# Fitting a nanobody to a mixed surface on TonB

A surface that mixes hydrocarbon with charge poses an awkward problem: a binder must cover the nonpolar groups without stripping water from charges it cannot pair. This site on the energy transducer TonB from Rheinheimera sp. had a valine-rich strand and loop, bordered by acidic and basic side chains. The binder was a 113-residue nanobody (VHH). Every structure and every verdict on binding here came from computation, not measurement.

Target sequence: MKKSCLLLVSAIISSSACSNLNQSSEIEYLDLVGDKEAVESYWVVDRVVVPGYPATAGKNGISGCVEFTLIIDANGKPQNMAVIKSFPGSTFNKKAYEALRKFRWAPGASNTQKQPVLTTIQLDFTTQKSVNHAEAYSACKI

Starting nanobody: EVQLVESGGGVVQPGGSLRLSCVASRINFSLREMAWYRQTPGNQRDWLATINHGGTTRYADSVKGRFTVSRDNAKNTVYLQMNSLRPEDTALYYCRDKFYGYWGQGTLVTVSS

A model of the two together, with the target as the first chain:
């Protein structure tokens, strides 16, 4: 055993584990983008959260959507959430993110290995008095 | 495969009523936010009503007070009760699972004398 490792026990006990601590690991996943039925066979949604509506968008009658890519990890939690589409602009991004990060999945009956998957999810925002319904339908199919 | 199957459309006189049903298969229905849309020829689909997994409902102004959305989780079914129908309610009616954006094939409602 090298003396430098012992010298750093109080500060660098993680020195011999340093290579593991200094390296990021990628989540290994199966890419199921575009195949929602396959996603549902691997992971069954177990908790959903209804997003709040941004006050200004609600008052102004603005409908829209946010679509994310995400990995459903081995614990059924969303990871690596990234916006890939949003309309209008970033109006709904914060409320959509706040909701989606609280979603949970349980493994499907045949997913005993808890295989992580990459997928997309779109969160829709519709309001009773939409002044932009044609544009929202065109962008979001809502 | 996931299927949403609408039924209950038909021809009705103005002022009449219809009840639409949408039966979902192969989804975890009780956790899904479900919605009704309609489409007239030459136009985009219009949102009408939404019911979330907890039973909270929202309606477009054009149908509020006349249409009622409800769900029966034991039957994997969402309903649209349509009262006081008008000729402008003539359309193809779709249900939608808003979780992944699945659509049914639609059921036709015609309101005419």
């Amino acid at each position: 055993m090298k003396k430098s490792c012992l010298l750093l026990v109080s500060a660098i006990i993680s020195s011999s584990a340093c290579s593991n601590l200094n390296q990021s690991s990628e989540i290994e996943y199966l890419d199921l983008v575009g195949d929602k039925e396959a996603v549902e066979s691997y992971w069954v949604v177990d908790r959903v959260v209804v997003p709040g509506y941004p006050a200004t968008a609600g008052k102004n009658g603005i409908s829209g959507c946010v679509e994310f890519t995400l990995i459903i990890d081995a614990n059924g939690k969303p990871q690596n959430m990234a916006v890939i589409k949003s309309f209008p602009g970033s109006t709904f991004n914060k409320k959509a993110y706040e909701a989606l990060r609280k979603f949970r999945w349980a493994p499907g009956a045949s997913n005993t290995q808890k295989q992580p998957v990459l997928t997309t999810i779109q969160l829709d925002f519709t309001t009773q008095k939409s002044v932009n319904h044609a544009e929202a339908y065109s962008a979001c199919k809502i | 495969e996931v299927q949403l199957v609408e039924s209950g459309g038909g021809v009705v006189q103005p002022g009449g009523s219809l009840r639409l049903s949408c039966v979902a298969s192969r989804i975890n229905f009780s956790l899904r936010e479900m919605a009704w849309y309609r489409q007239t020829p030459g136009n985009q689909r219009d949102w009408l009503a939404t019911i979330n997994h907890g039973g909270t409902t929202r309606y477009a102004d054009s149908v509020k007070g006349r249409f009622t959305v409800s769900r029966d989780n034991a039957k994997n079914t969402v309903y649209l009760q349509m009262n006081s129908l008008r000729p402008e309610d003539t359309a193809l009616y779709y249900c939608r699972d808003k979780f992944y954006g699945y659509w049914g094939q639609g059921t036709l409602v015609t309101v005419s004398s």

Numbering runs sequentially along each chain, rather than by an antibody scheme. Mutations were always in the binder, and each step was compared with the parent, the best design up to that point.

## 1. N28I and H53I

The N28I/H53I variant was predicted to bind less strongly, and the parent was kept.

N28, in CDR1, had rested on target V44 and hydrogen-bonded to the backbone of target V45. Isoleucine kept the packing but had no polar group for the bond. In CDR2, I53 lay against target V48 just as histidine had, while binder Y100 lost contact with target I121. The exposed edge of a strand offers polar backbone atoms even among valines, so the missing hydrogen bond may have contributed.

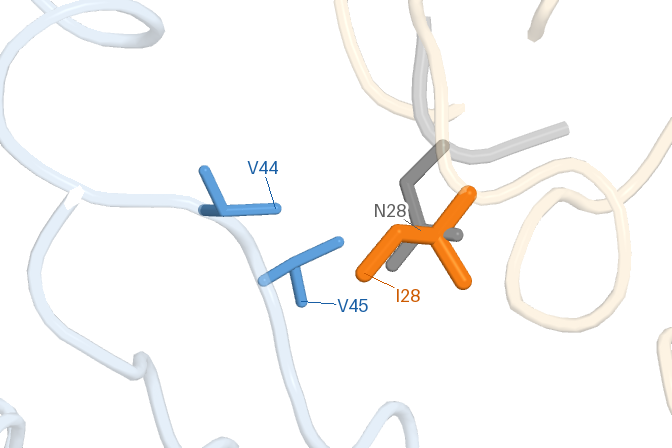
N28I is shown beside target V44 and V45, with the old side chain gray, the new one orange and the target's residues blue. Throughout, dashed lines are the polar contacts of just the one model drawn; the text counts only contacts that most of the models share.

## 2. N52S and Y100N

Scoring N52S with Y100N suggested much poorer binding, so neither was retained.

In the parent, CDR2 residue N52 touched target V50, and CDR3 residue Y100 lay against target K36, E40 and I121. A tyrosine ring can cover both an isoleucine and the hydrocarbon stems of charged residues, which the small asparagine would struggle to do. The variant could not be placed reliably on the target, leaving each mutation's share unknown.

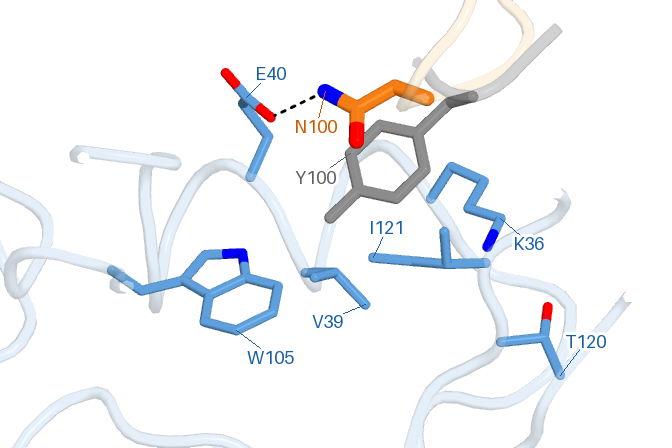
Y100N is shown with target K36, V39, E40, W105, T120 and I121.

## 3. L31G and Y59F

After L31G and Y59F, the modelled interface was far less stable, and the parent stayed.

L31, in CDR1, had packed against the target strand at V45 and D46, whereas Y59, in CDR2, only grazed target Q128. No dependable binding geometry emerged for the variant. Glycine removes the side chain and loosens the backbone, making it a likelier culprit than the loss of a peripheral hydroxyl.

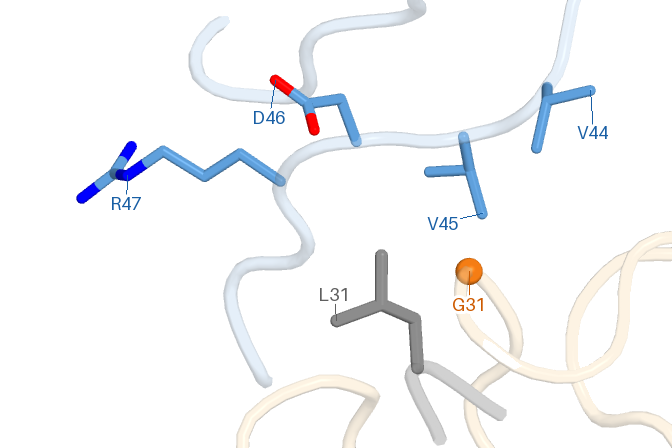
L31G is shown near target V44, V45, D46 and R47.

## 4. L31H and K98V

The L31H/K98V variant was expected to bind much less strongly and was dropped.

Histidine put a polar ring where leucine had met target V45 and D46. In CDR3, valine replaced a lysine that lay against target D124, removing both reach and a complementary charge. Either could have hurt, but the predicted complex was too uncertain to reveal new contacts.

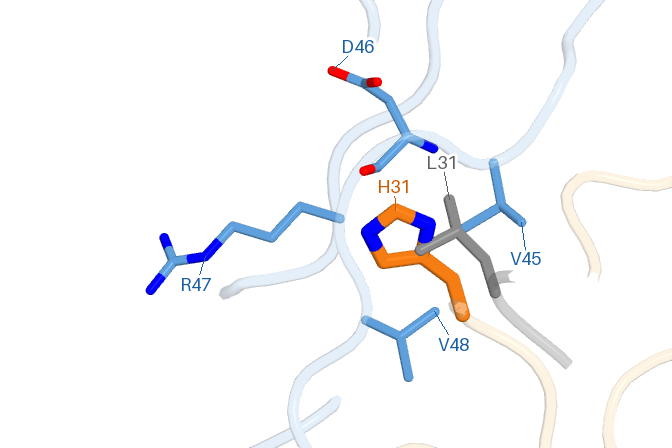
L31H is shown alongside target V45, D46, R47 and V48.

## 5. R96D and F99Y

Scoring these CDR3 mutations, R96D and F99Y, suggested far poorer binding, leaving the parent in place.

R96 had formed a salt bridge with target D124 and a hydrogen bond to the backbone of target K141. Aspartate would offer like charge to that same acid. F99 had sat against target V45, V48 and F103, a nonpolar patch where an added hydroxyl might lack a partner. Both explanations remained inferences, as the variant had no convincing placement.

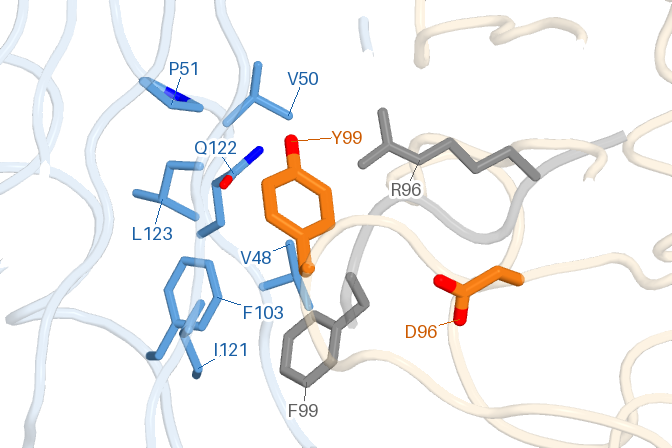
F99Y and R96D are shown with target V48, V50, P51, F103, I121, Q122 and L123.

## 6. R26N and Y100M

With R26N and Y100M, the computed interface was less stable, and the pair was set aside.

CDR1 residue R26 had only brushed target E40, and asparagine made no lasting contact. M100 packed against target K36 and V39 and bonded to K36 through its own backbone, but gave up tyrosine's contacts with target E40 and I121.

The surroundings shifted too. Binder R45 gained a hydrogen bond to target Y137, binder K64 reached target Q128, and binder Y102 traded its bond to target E40 for one to the K36 backbone. Binder V2 lost its packing on target E37, as did binder F99 on target V45. The gains apparently did not repay the losses.

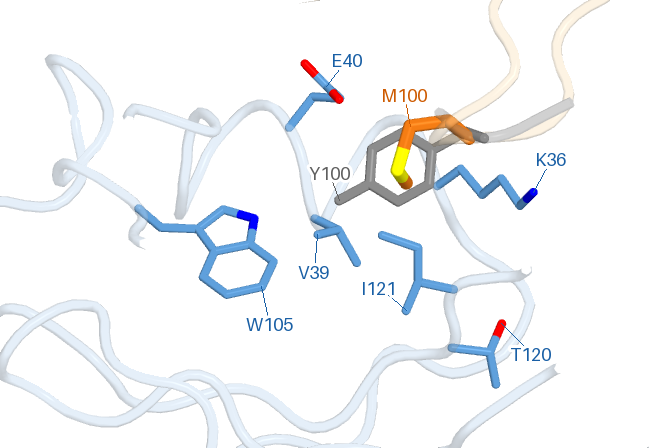
Y100M is shown among target K36, V39, E40, W105, T120 and I121.

## 7. Y59S and Y100A

The Y59S/Y100A variant was predicted to bind more weakly, so the parent remained.

S59 skimmed target Q128 much as tyrosine had. A100, however, hardly reached target K36 and E40 and no longer met target I121. Binder V2 again lost its packing on target E37, and binder Y102 its bond to target E40. Seeing these same losses with methionine and alanine suggested that the Y100 ring helped seat its neighbors against the target helix.

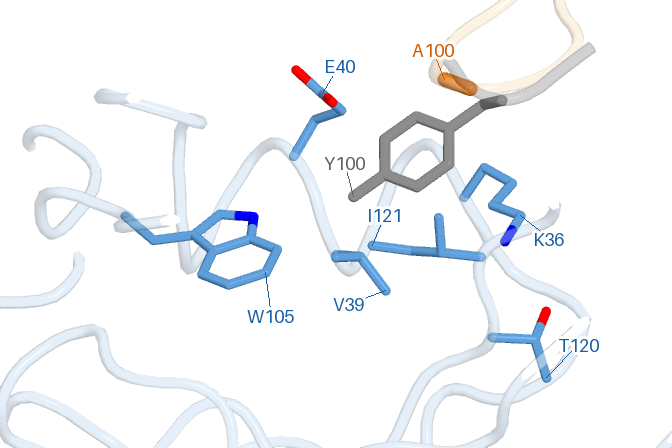
Y100A is shown facing target K36, V39, E40, W105, T120 and I121.

## 8. L31M and N52H

Scoring L31M with N52H suggested better binding, and this variant became the parent.

Where leucine had touched target V45 and D46, methionine extended along target D46, R47 and V48. Its flexible, unbranched chain may have followed the strand more easily. H52 kept the contact with target V50, perhaps offering it a broader face than asparagine. Binder W47 lost its contact with target T127. Neither mutation was tested alone, so the gain belonged to the pair.

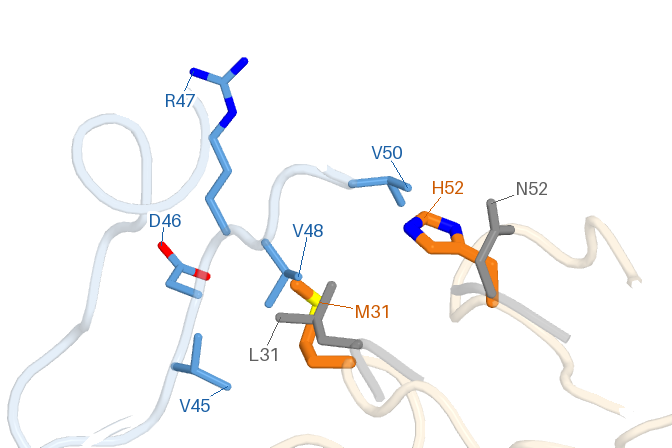
L31M and N52H are shown with target V45, D46, R47, V48 and V50.

## 9. I27T and K98R

The predicted interface after I27T and K98R was much less stable, and both were discarded.

I27, in CDR1, had made only glancing contact with target E40, while K98 lay against target D124. Arginine preserved the positive charge, yet the variant found no reliable position on the target. The old contacts did not explain so large a loss. The bulkier arginine tip may have fitted badly, or threonine may have unsettled CDR1.

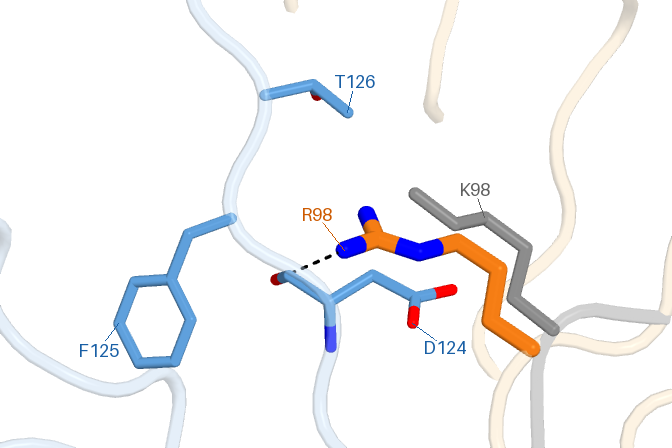
K98R is shown near target D124, F125 and T126.

## 10. N28R and H52N

The N28R/H52N variant was expected to bind far less strongly, so the parent was unchanged.

Long, charged arginine replaced the compact amide that met target V44 and the V45 backbone. H52N restored the original residue beside target V50. The resulting complex was too uncertain to interpret. Because the starting design had accommodated N52, suspicion fell more on R28, although the reversion may also have surrendered some of the earlier gain.

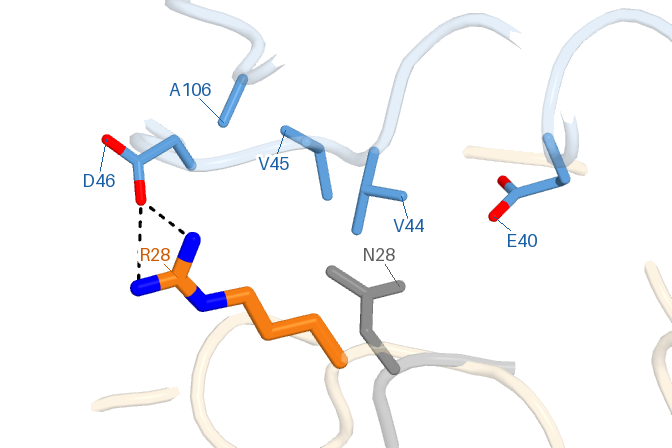
N28R is shown with target E40, V44, V45, D46 and A106.

## 11. R58H and G101S

Scoring R58H with G101S pointed to much poorer binding, and neither was carried forward.

R58, in CDR2, had hydrogen-bonded to the backbone of target T126, and G101, in CDR3, had just brushed target K36. Neither replacement kept a consistent contact with the target. Histidine was probably too short to stand in for arginine, and serine may have restricted a loop conformation that glycine allowed.

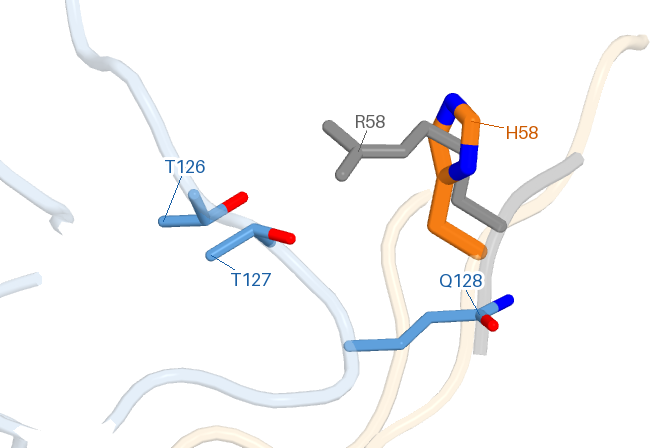
R58H is shown beside target T126, T127 and Q128.

## 12. Y59Q and F99L

After Y59Q and F99L, the modelled interface was more stable, and the variant became the new parent.

Position 59 went from grazing target Q128 to hydrogen-bonding with it through the binder's backbone. In the parent, F99 had touched target V45, V48, F103, W105 and I121, whereas leucine packed only against V45. Meanwhile, binder Y100 gained a hydrogen bond to target W105, and binder D97 no longer sat close to the like charge of target E40.

The smaller nonpolar residue may have let CDR3 settle differently, exchanging packing for better polar interactions. Its contribution could not be separated from that of Y59Q.

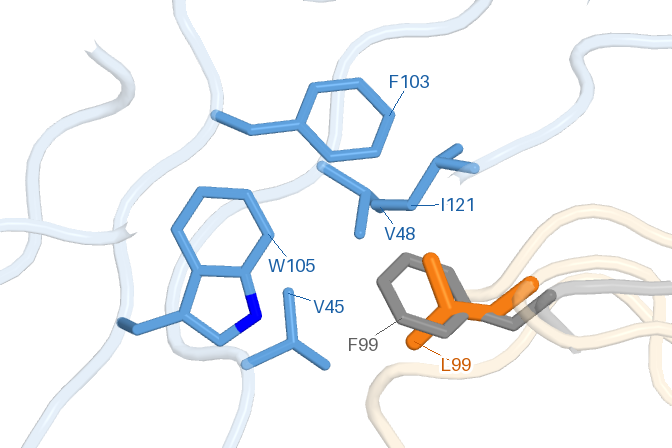
F99L is shown with target V45, V48, F103, W105 and I121.

## 13. N28Q and Y102R

The N28Q/Y102R variant was predicted to bind much more weakly, and the parent was kept.

Glutamine preserved the packing on target V44 and the bond to the V45 backbone. In CDR3, Y102 had packed against target K36 and E40 and hydrogen-bonded to E40, but arginine made only a salt bridge with E40.

Binder W47 gained contact with target Q128, while binder D61 lost its backbone pairing with that residue and its contact with target K129. The bond from binder Y100 to target W105 vanished, and binder D97 again approached target E40. The new salt bridge apparently could not offset the lost ring and these wider changes.

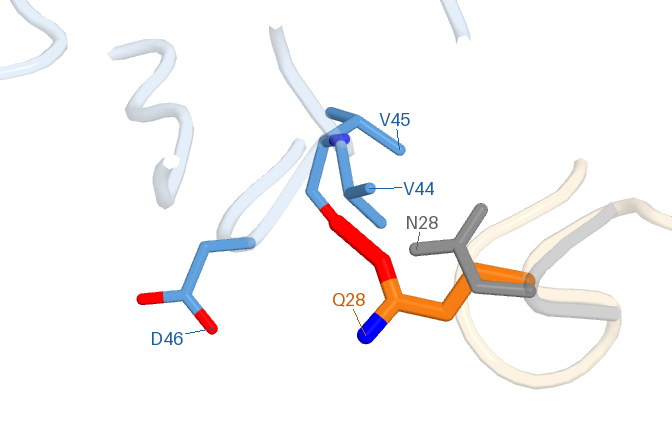
N28Q is shown next to target V44, V45 and D46.

## 14. R32I and R96P

Scoring R32I with R96P suggested far poorer binding, so both were rejected.

R32, in CDR1, had formed a salt bridge with target E40, while R96 engaged target D124 and the K141 backbone. Neither replacement could pair with an acid, and proline also constrains the backbone at the base of CDR3. No trustworthy complex was obtained, consistent with the arginines helping to orient the binder.

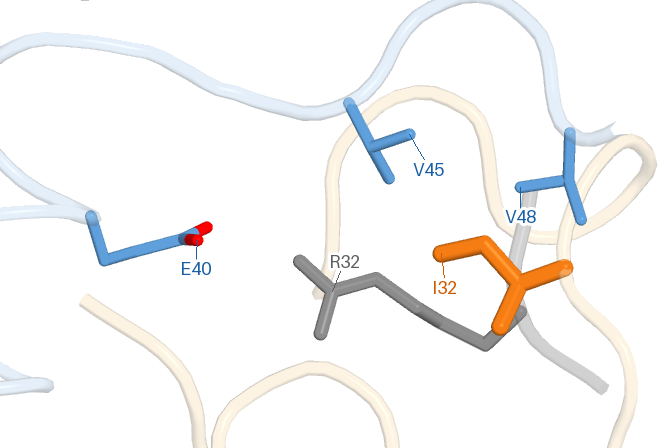
R32I is shown with target E40, V45 and V48.

## 15. N28I and R32I

With N28I and R32I, the computed interface was far less stable, and the parent stayed.

These CDR1 mutations removed the side chains that bonded to the target V45 backbone and paired with target E40. The variant could not be positioned with confidence. N28I had cost less in step 1, which hinted at an important role for R32, though the parent and accompanying mutation differed there.

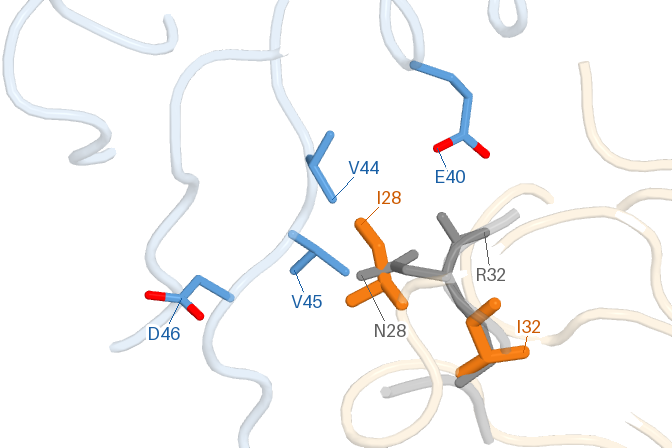
N28I and R32I are shown with target E40, V44, V45 and D46, with the variant laid onto the earlier design's pose.

## 16. R32K and R96P

The R32K/R96P variant was expected to bind much less strongly and was not retained.

Lysine kept a positive charge available to target E40, but proline again removed the side chain that met target D124 and K141. As in step 14, no reliable arrangement emerged. R96P might have been enough to cause both losses, so whether lysine could replace R32 remained open.

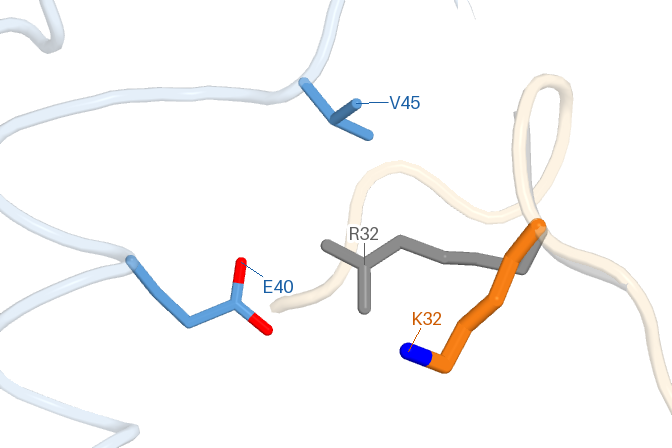
R32K is shown near target E40 and V45, with the variant laid onto the earlier design's pose.

## The resulting design and what this site favored

The best design came from step 12 and carried L31M, N52H, Y59Q and F99L. It was predicted to bind far better than the starting nanobody, with a confidently modelled interface.

Final nanobody: EVQLVESGGGVVQPGGSLRLSCVASRINFSMREMAWYRQTPGNQRDWLATIHHGGTTRQADSVKGRFTVSRDNAKNTVYLQMNSLRPEDTALYYCRDKLYGYWGQGTLVTVSS

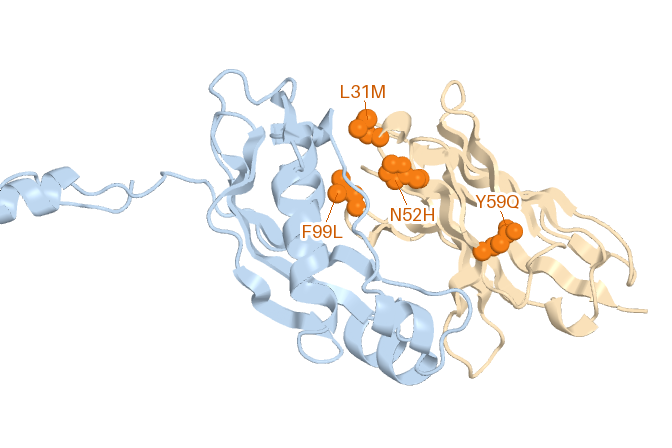
The final complex is shown with the target pale blue, the binder pale orange and the side chains that differ from the start as orange spheres.

The predictions favored positive side chains opposite the target's acids: binder R32 at E40, and binder R96 and K98 at D124, each forming a salt bridge in the final model. They also favored tyrosines at binder positions 100 and 102, whose rings covered target K36 and E40 while bonding to target W105 and E40, respectively.

Along the valine-rich stretch, the preferred combination was a compact amide at binder position 28, flexible methionine at 31, histidines at 52 and 53, and nonpolar leucine at 99. Binder R58, Q59 and D61 held the target loop at T126 and Q128 through hydrogen bonds involving backbone atoms. Unmutated framework residues, including binder Y37, Q44 and R45, covered the target's C-terminal region.

Because mutations came in pairs, these preferences were inferences rather than isolated effects. The predictions argued against removing or reversing the positive charges, replacing the CDR3 tyrosines, putting glycine or histidine at binder position 31, shortening binder R58, and trading a backbone-binding amide for hydrocarbon alone.